The target is a DUF6438 domain-containing protein from Flavobacterium, possibly a single domain of it.

Target sequence: MRKAILLIIITQFLANCSSGKINSRFEKMIFHTSKCFGTCPEYHLELNQNKKIKLYIEKAYQNYKIDSTRIGFYRGKLDKETYNEFLSILEKIDLEKSGTKAPPVEPNTITLSEGSQLTLILYIDNKRKPMRYIYPAGLMQDLMAFLYKISKDKSLTKVNEKLEIESLN

Starting nanobody, numbered sequentially along the chain: QVQLVESGGGLVQAGGSLRLSCAASGSNFSYFSLGWYRQAPGKQRELVAAINVLGKTKYADSVKGRFTISRDNAKNTVYLQMNSLKPGDTAVYYCNLFGPGPGQYKEYWGQGTQVTVSS

This is the structural model for those sequences.
């Protein structure tokens, strides 16, 4: 009975080793979305290694209609399971191929397929890695879908103070 | 499978009018941004008009005031009313759907309908 309990504990510890690799390297991620012609929300999100979220919602939609009640600043904290899901997604991305590209220039390029400009600022391995994409983001699609999902995380509570979230010039 | 069918193209004299229609099957039209593109011989395809799920519109500068895009979500149909047509409007016109929303964007194209404007 004691030996079986010890084996279970050791097995559970070893099963977490792969997420521990990226977990010890990850500091924070900043995610910005911009307008598009369609109904693209405008979110500004920070997620850090303590699983804490800062969120600024500049524009939101509910059932494809503008939802001004969601505009504002939010704080939250991901549960362990959701945070580990994020790390797993992040681990699969080849960050070395995800270089910085200039954002789309105003005035509007006249295309219906023009997606939202997406900005990621990843702090990992004591380095700051800014990355830019046009949504849909190709190689980054799973990460982007996840980041959109956590903008509705149940832990989010609207706050009255302005939150500072790093922007990319 | 989503399919788009354009209709209403044809030959018309300068100053005339045409109404293009695009009917969709296989998807809920109300969740998509809708557009009309055109491609003249030897030119790149260009957006002519677009309408989003909220009814906001935009137009190419060359067609503003002459063309009107509209949508009928109940009929899964998008329209392009083209007035005061010019020979430079001669092109194949394509219907396009883009949407339905963040994390799920898809794009669909029709086969095109010819519009020819004679001088």
């Amino acid at each position: 009975m004691r030996k079986a309990i010890l084996l279970i504990i050791i097995t559970q510890f070893l099963a977490n080793c792969s997420s521990g690799k990226i977990n010890s390297r990850f500091e924070k991620m900043i995610f910005h979305t911009s307008k598009c012609f369609g109904t693209c929300p405008e979110y500004h999100l920070e997620l850090n290694q303590n699983k804490k979220i800062k969120l600024y919602i500049e524009k939101a939609y509910q059932n494809y209609k503008i939802d001004s009640t969601r505009i504002g600043f939010y704080r939250g904290k991901l549960d362990k399971e959701t945070y580990n899901e994020f790390l797993s997604i992040l681990e699969k991305i080849d960050l070395e191929k995800s270089g910085t590209k200039a954002p789309p220039v105003e005035p509007n390029t006249i295309t219906l397929s023009e997606g939202s400009q997406l900005t990621l600022i990843l702090y990992i391995d004591n380095k700051r890695k800014p990355m830019r994409y046009i949504y849909p983001a190709g190689l980054m699609q799973d990460l982007m879908a996840f980041l959109y999902k956590i903008s509705k995380d149940k832990s989010l509570t609207k706050v009255n103070e302005k939150l500072e979230i790093e922007s990319l010039n | 499978q989503v399919q788009l069918v354009e209709s209403g193209g044809g030959l018309v004299q300068a100053g005339g009018s045409l109404r293009l229609s695009c009917a969709a099957s296989g998807s809920n039209f109300s969740y998509f941004s809708l557009g009309w593109y055109r491609q003249a011989p030897g030119k790149q395809r260009e957006l002519v008009a677009a309408i989003n799920v909220l009814g906001k519109t935009k137009y190419a500068d060359s067609v503003k005031g002459r063309f009107t895009i509209s949508r009928d979500n109940a009929k899964n149909t998008v329209y392009l009313q083209m007035n005061s047509l010019k020979p430079g409007d001669t092109a194949v016109y394509y219907c396009n759907l883009f949407g339905p929303g963040p994390g799920q964007y898809k794009e669909y194209w029709g086969q095109g309908t010819q519009v020819t404007v004679s001088s």

The structures and binding effects described here may be plausible, but all are computed rather than measured.

We begin with N52->I + L54->H in the binder's CDR2. The starting design, our reference, has no reliable docking position, so neither old residue has a known partner. Against it, the candidate's predicted binding is worse. Its own placement is just as uncertain, which leaves no contacts to explain the drop.

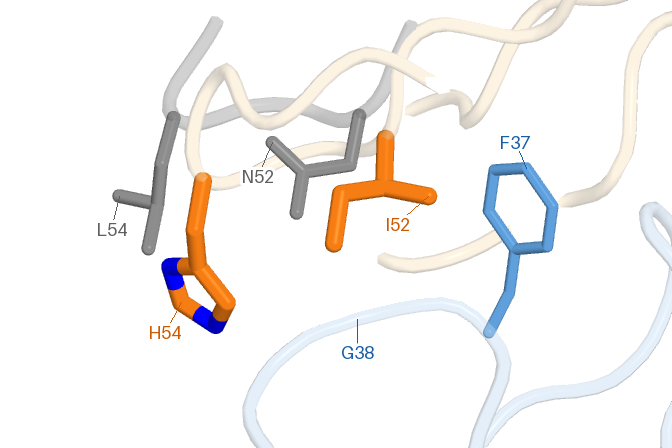
N52->I + L54->H near target F37 and G38, with the old binder laid onto the new pose; old side chains are gray, new ones orange and target residues blue. Here and below, any dashes link polar atoms that lie close in one sampled model; the text counts only contacts that most of the models share.

N52->I + K58->V replaces two polar CDR2 residues, neither with a defined contact, by branched hydrophobic ones. Modelled with the target, this candidate seems a weaker binder. It finds no settled pose. N52->I is common to both candidates so far, but is never tested alone.

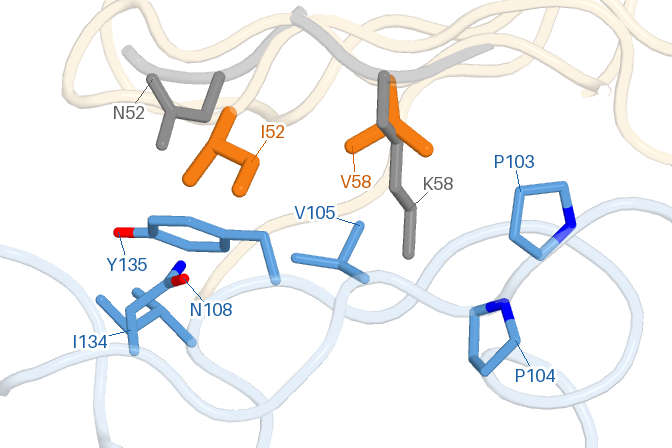
N52->I + K58->V near target V105, N108 and Y135, with the old binder laid onto the new pose.

K56->R + Y105->R puts arginine into CDR2 and CDR3, again at positions without known partners. Predicted affinity is essentially unaltered. The extra positive charge brings no convincing docking, and the reference stays.

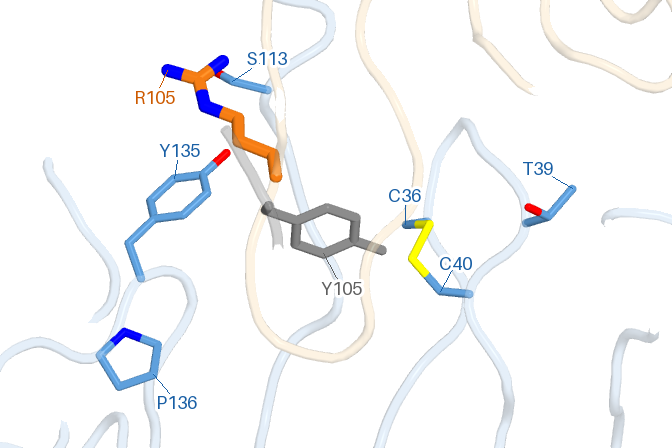
Y105->R with target C36, T39, S113 and Y135.

A50->F swaps a methyl group at the start of CDR2, as yet unplaced on the target, for an aromatic ring. Its computed binding falls below the reference's. The ring may be too bulky here, though the complex is too uncertain to show it.

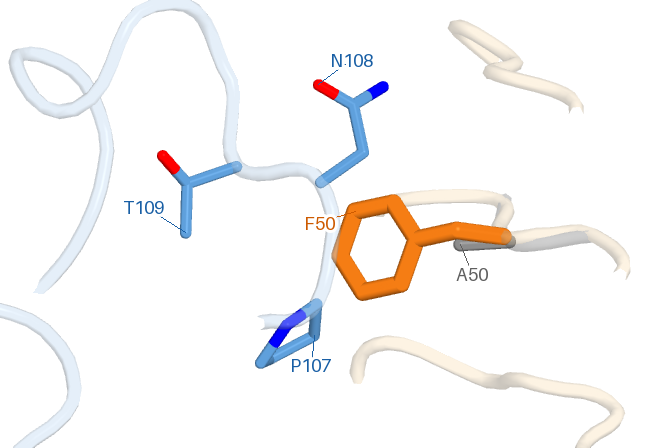
A50->F near target P107, N108 and T109, with the old binder laid onto the new pose.

G35->Y + K58->S adds a ring in CDR1 and shortens a CDR2 side chain; neither original has an assignable contact. The model makes this a seemingly weaker binder. Once more, there is no trustworthy interface from which to read a cause.

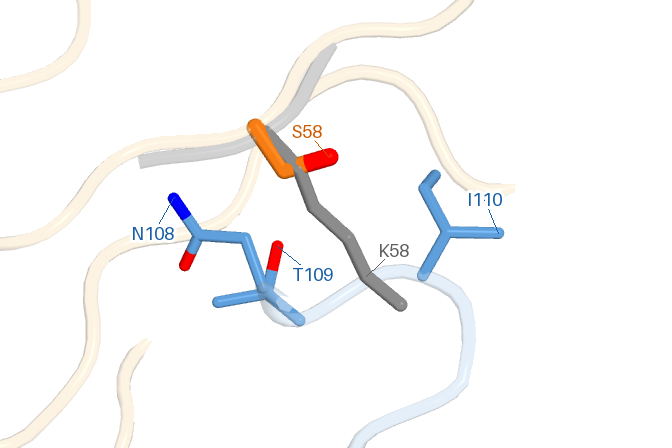
K58->S near target N108, T109 and I110, with the old binder laid onto the new pose.

V53->N + L54->F + Q104->L changes two CDR2 residues and one in CDR3, all without established partners. Expected affinity is about the same. The binding mode stays unresolved, and we keep the starting design.

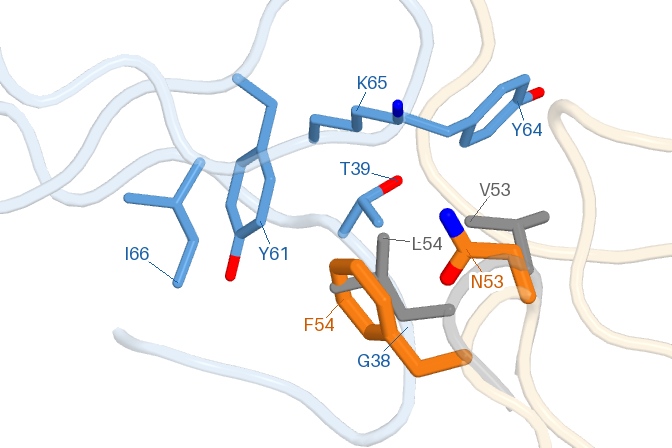
V53->N + L54->F with target T39, Y61, Y64 and I66.

Y31->I + P102->E + G103->L pairs a CDR1 change with two in CDR3, where the proline and glycine have no defined contacts, any more than the tyrosine does. Predicted binding is better, and this becomes the reference.

Now there is an interface to read. Binder I31 rests on target Y64. E102 lies against target P41 and Y148 and forms a salt bridge with K152, while L103 nestles among target P136, M144, A145 and Y148. A hydrophobic anchor beside a charge pair plausibly fixes CDR3 against this helix, although the three mutations share the credit.

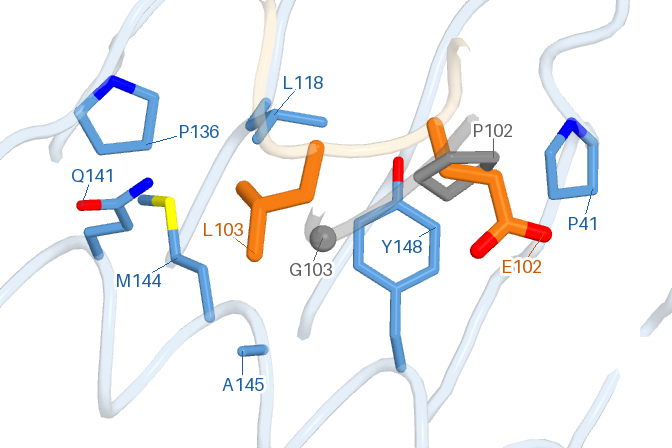
P102->E + G103->L with target P41, P136, M144, A145 and Y148.

I31->V + S33->G + E102->V alters the binder residues touching target Y64, F37 and the P41/Y148/K152 patch, respectively. The modelled candidate appears to bind more weakly. Its pose is no longer reliable. Valine cannot pair with K152, and the two CDR1 changes remove packing surface, so any of the three could contribute.

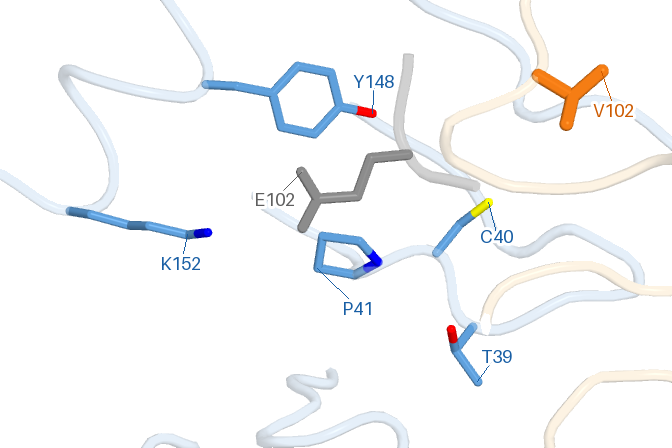
E102->V laid onto the earlier design's pose, with target P41, Y148 and K152.

P100->Q + G101->H changes two CDR3 residues that only graze target Y64 and C40, respectively. Predicted affinity improves, and both mutations are carried forward. Q100 packs against target C40 and hydrogen-bonds to the S116 backbone, whereas H101 just brushes T39. Binder L54 loses its packing on T39. Glutamine's reach and polar tip probably help, but the accompanying histidine prevents a clean attribution.

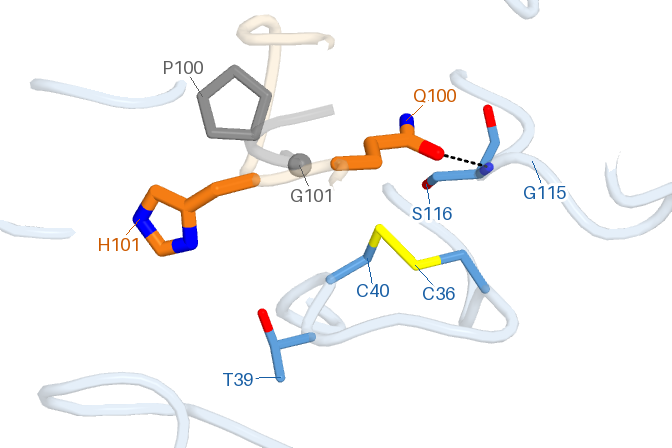
P100->Q + G101->H with target T39, C40 and S116.

A50->L + Q100->T enlarges the CDR2 alanine lying on target F37 and shortens the glutamine that reaches C40 and S116. Compared with the reference, computed binding is worse. L50 still meets F37, but T100 only skims T39 and C40, and the hydrogen bond is gone. Threonine is probably too short; crowding at position 50 is also possible, and would fit the earlier phenylalanine result.

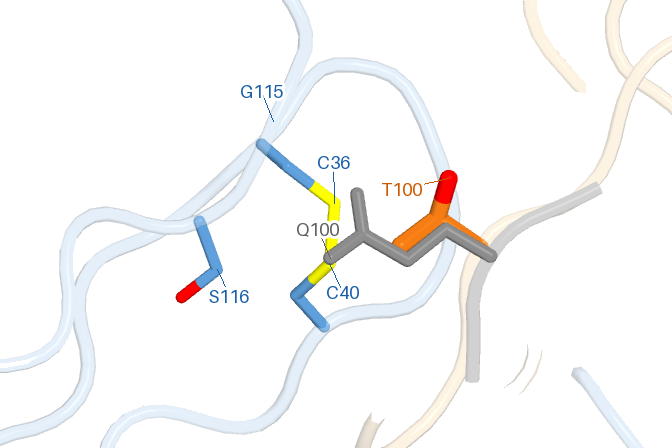
Q100->T with target C36, C40, G115 and S116.

G99->L gives a side chain to a CDR3 position with no persistent target contact. In the model this is seemingly a stronger binder, and it becomes the reference. L99 packs on target Y64. Next door, Q100 trades its S116 bond for a backbone-to-backbone hydrogen bond with target T39 and gains packing on C36 and G115. This single mutation likely works by covering the aromatic ring and restraining a flexible loop.

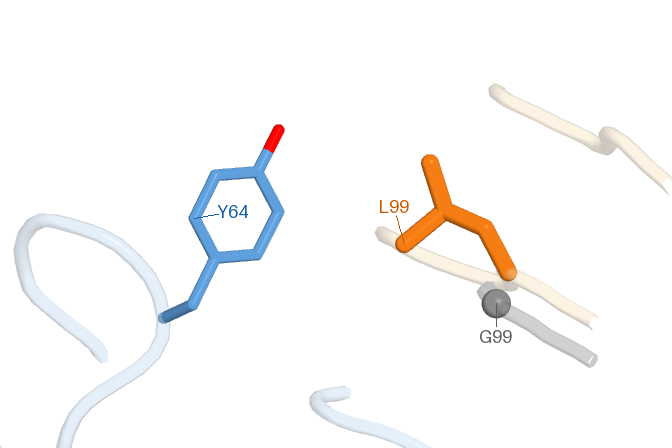
G99->L with target Y64.

L34->D + G35->E + L54->H introduces two acids at CDR1 positions that lightly touch target L112, and replaces the CDR2 leucine resting on target I66. Predicted affinity is severely compromised.

D34 holds no lasting contact, E35 grazes target S113, and H54 merely brushes T39 and Y61. Binder F98 loses target L112, while framework Q44 gains packing and a hydrogen bond with target N108. Position 34 normally points into a nanobody's core, so an acid there may disturb the fold, adding to the cost of the lost hydrophobic contacts.

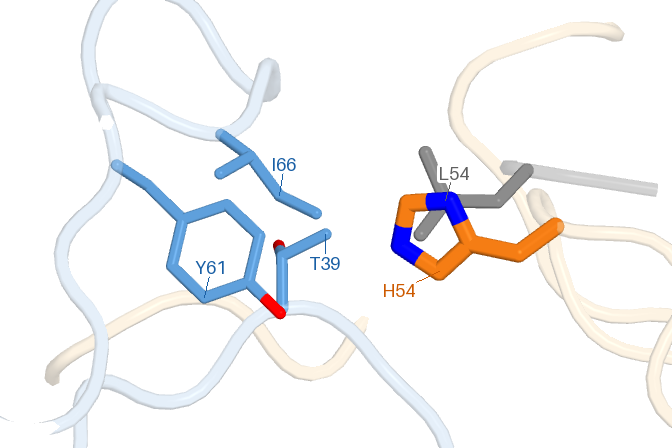
L54->H with target T39, Y61 and I66.

In S33->A + L34->A + K58->F, the serine lies on target F37, the leucine grazes L112, and the lysine both packs on F37 and pairs with E114. The candidate's predicted binding is poorer than the reference's. A33 keeps F37, but neither A34 nor F58 holds on to the target. The missing salt bridge is a likely cost, though the two alanines may contribute.

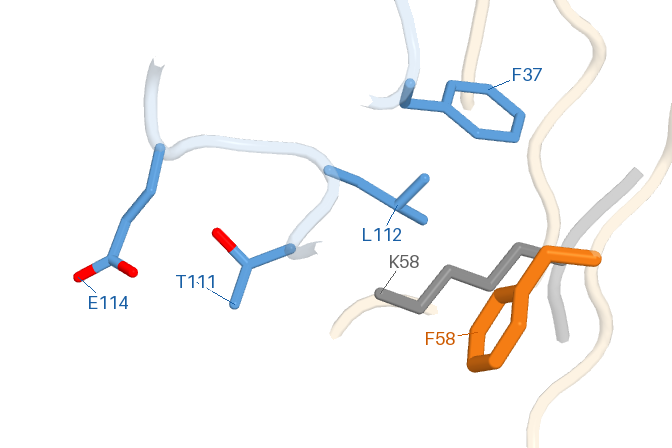
K58->F with target F37, L112 and E114.

N52->S + H101->Q tests two hydrogen-bonding residues. Binder N52 packs on target F37 and bonds to its backbone; H101 by now bonds to both backbone and side chain of target T39 and lies against Y64. The modelled complex suggests weaker binding.

S52 keeps the packing but loses the bond, and Q101 keeps Y64, adding a hydrogen bond there, but lets go of T39. Q100 returns to target S116 at the expense of C36 and T39, and E102 leaves P41. The grip on this target loop seems to need precisely placed polar groups.

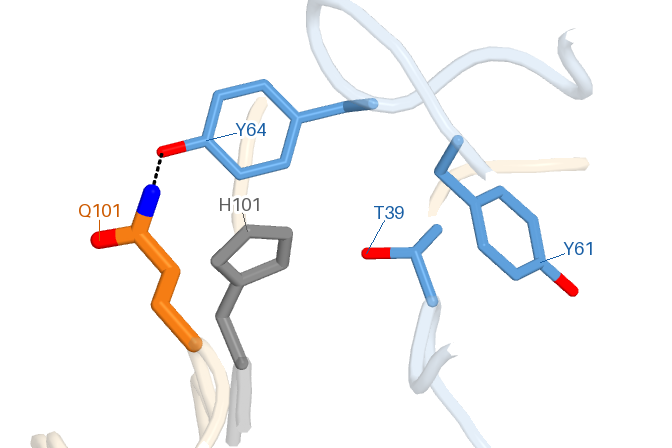
H101->Q with target T39, Y61 and Y64.

F98->L + Y105->L replaces two CDR3 aromatics. F98 sits on target L112 and S113, while Y105 packs on Y135 and hydrogen-bonds to the I134 backbone. Expected affinity improves, giving us a new reference.

L98 now meets target I110, as does binder A50, and L105 lies against target T111 and Y135. Q100 gives up packing on C36, C40 and G115 but adds hydrogen bonds to the G38 backbone and, through its own backbone, to T39. The smaller leucines may let the target's short helix around I110 seat better, outweighing the lost tyrosine bond.

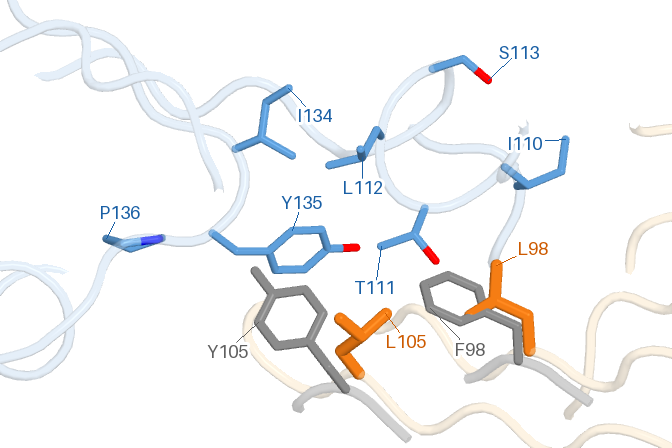
F98->L + Y105->L with target I110, T111, L112 and Y135.

S33->A, on its own this time, removes the hydroxyl from a CDR1 residue lying against target F37. Set against the reference, its computed binding is worse. A33 still touches F37, so the local contact does not explain the loss. Elsewhere the interface slips: binder L47 and A50 leave target I110, binder Y37 moves from T109 to T111 and the L112 backbone, and L98 picks up L112. Serine may help maintain the alignment indirectly.

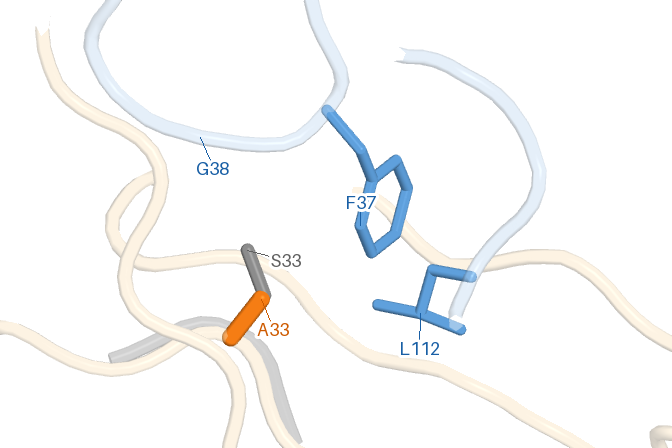
S33->A with target F37, G38 and L112.

I51->F + L103->F puts rings in place of a CDR2 residue that scarcely meets target F37 and the CDR3 leucine among P136, M144, A145 and Y148. As modelled, the candidate seems a weaker binder.

F51 remains marginal. F103 keeps A145 and Y148 and reaches Q141, but loses P136 and M144, suggesting that the ring sits less deeply. Binder V53 and Q100 each lose a contact with target T39, and Q104 loses its bond to Y64. New contacts from K56, Q100 and E102 apparently do not compensate, though we cannot separate the two mutations.

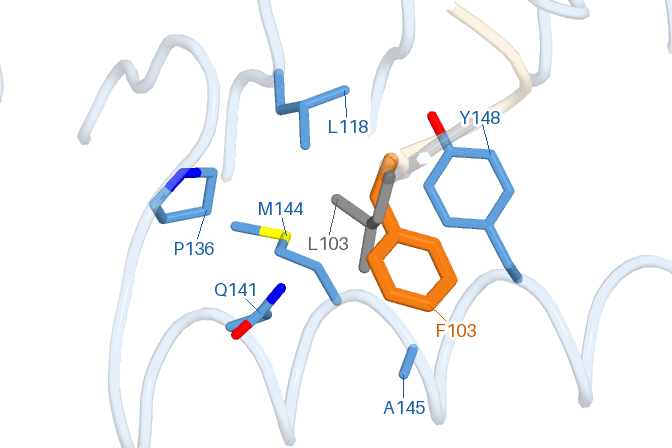
L103->F with target P136, Q141, M144, A145 and Y148.

The best design overall carries Y31->I + F98->L + G99->L + P100->Q + G101->H + P102->E + G103->L + Y105->L. It is predicted to bind far better than the start, with a confidently modelled interface.

Final sequence: QVQLVESGGGLVQAGGSLRLSCAASGSNFSIFSLGWYRQAPGKQRELVAAINVLGKTKYADSVKGRFTISRDNAKNTVYLQMNSLKPGDTAVYYCNLLLQHELQLKEYWGQGTQVTVSS

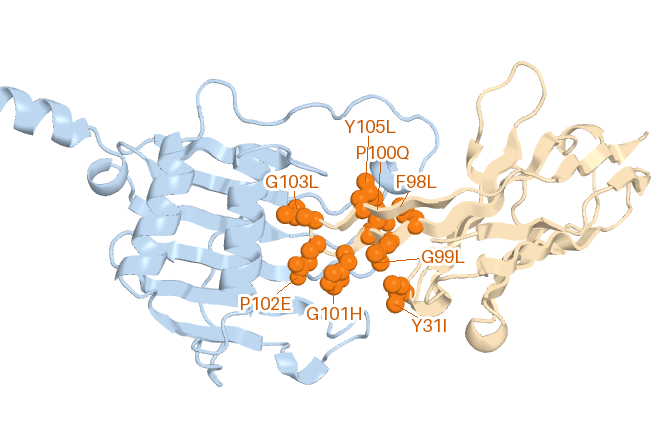
The final complex, target pale blue and binder pale orange, with side chains that differ from the start as orange spheres.

For this target, the predictions favor an interface carried by CDR3, with medium-sized aliphatic side chains on the hydrophobic patches. Binder L103 fits against target P136, M144, A145 and Y148; L99 and I31 cover Y64; L98 meets I110; and L105 lies on T111 and Y135. Framework Y37 and L47 add support around target T109 and I110, and L54 rests on I66.

The target loop from F37 to T39 appears to want hydrogen-bond partners of the right reach, supplied by binder N52, Q100 and H101, with the small S33 and A50 against the F37 ring. Two salt bridges complete the arrangement: binder E102 to target K152, and binder K58 to target E114.

The predictions argue against alanine at binder position 33 and extra bulk at 50. Less certainly, since these mutations came in combinations, they disfavor acids at 34 and 35, phenylalanine at 51 or 103, shorter side chains at 52 or 100, glutamine at 101, and the loss of either salt bridge.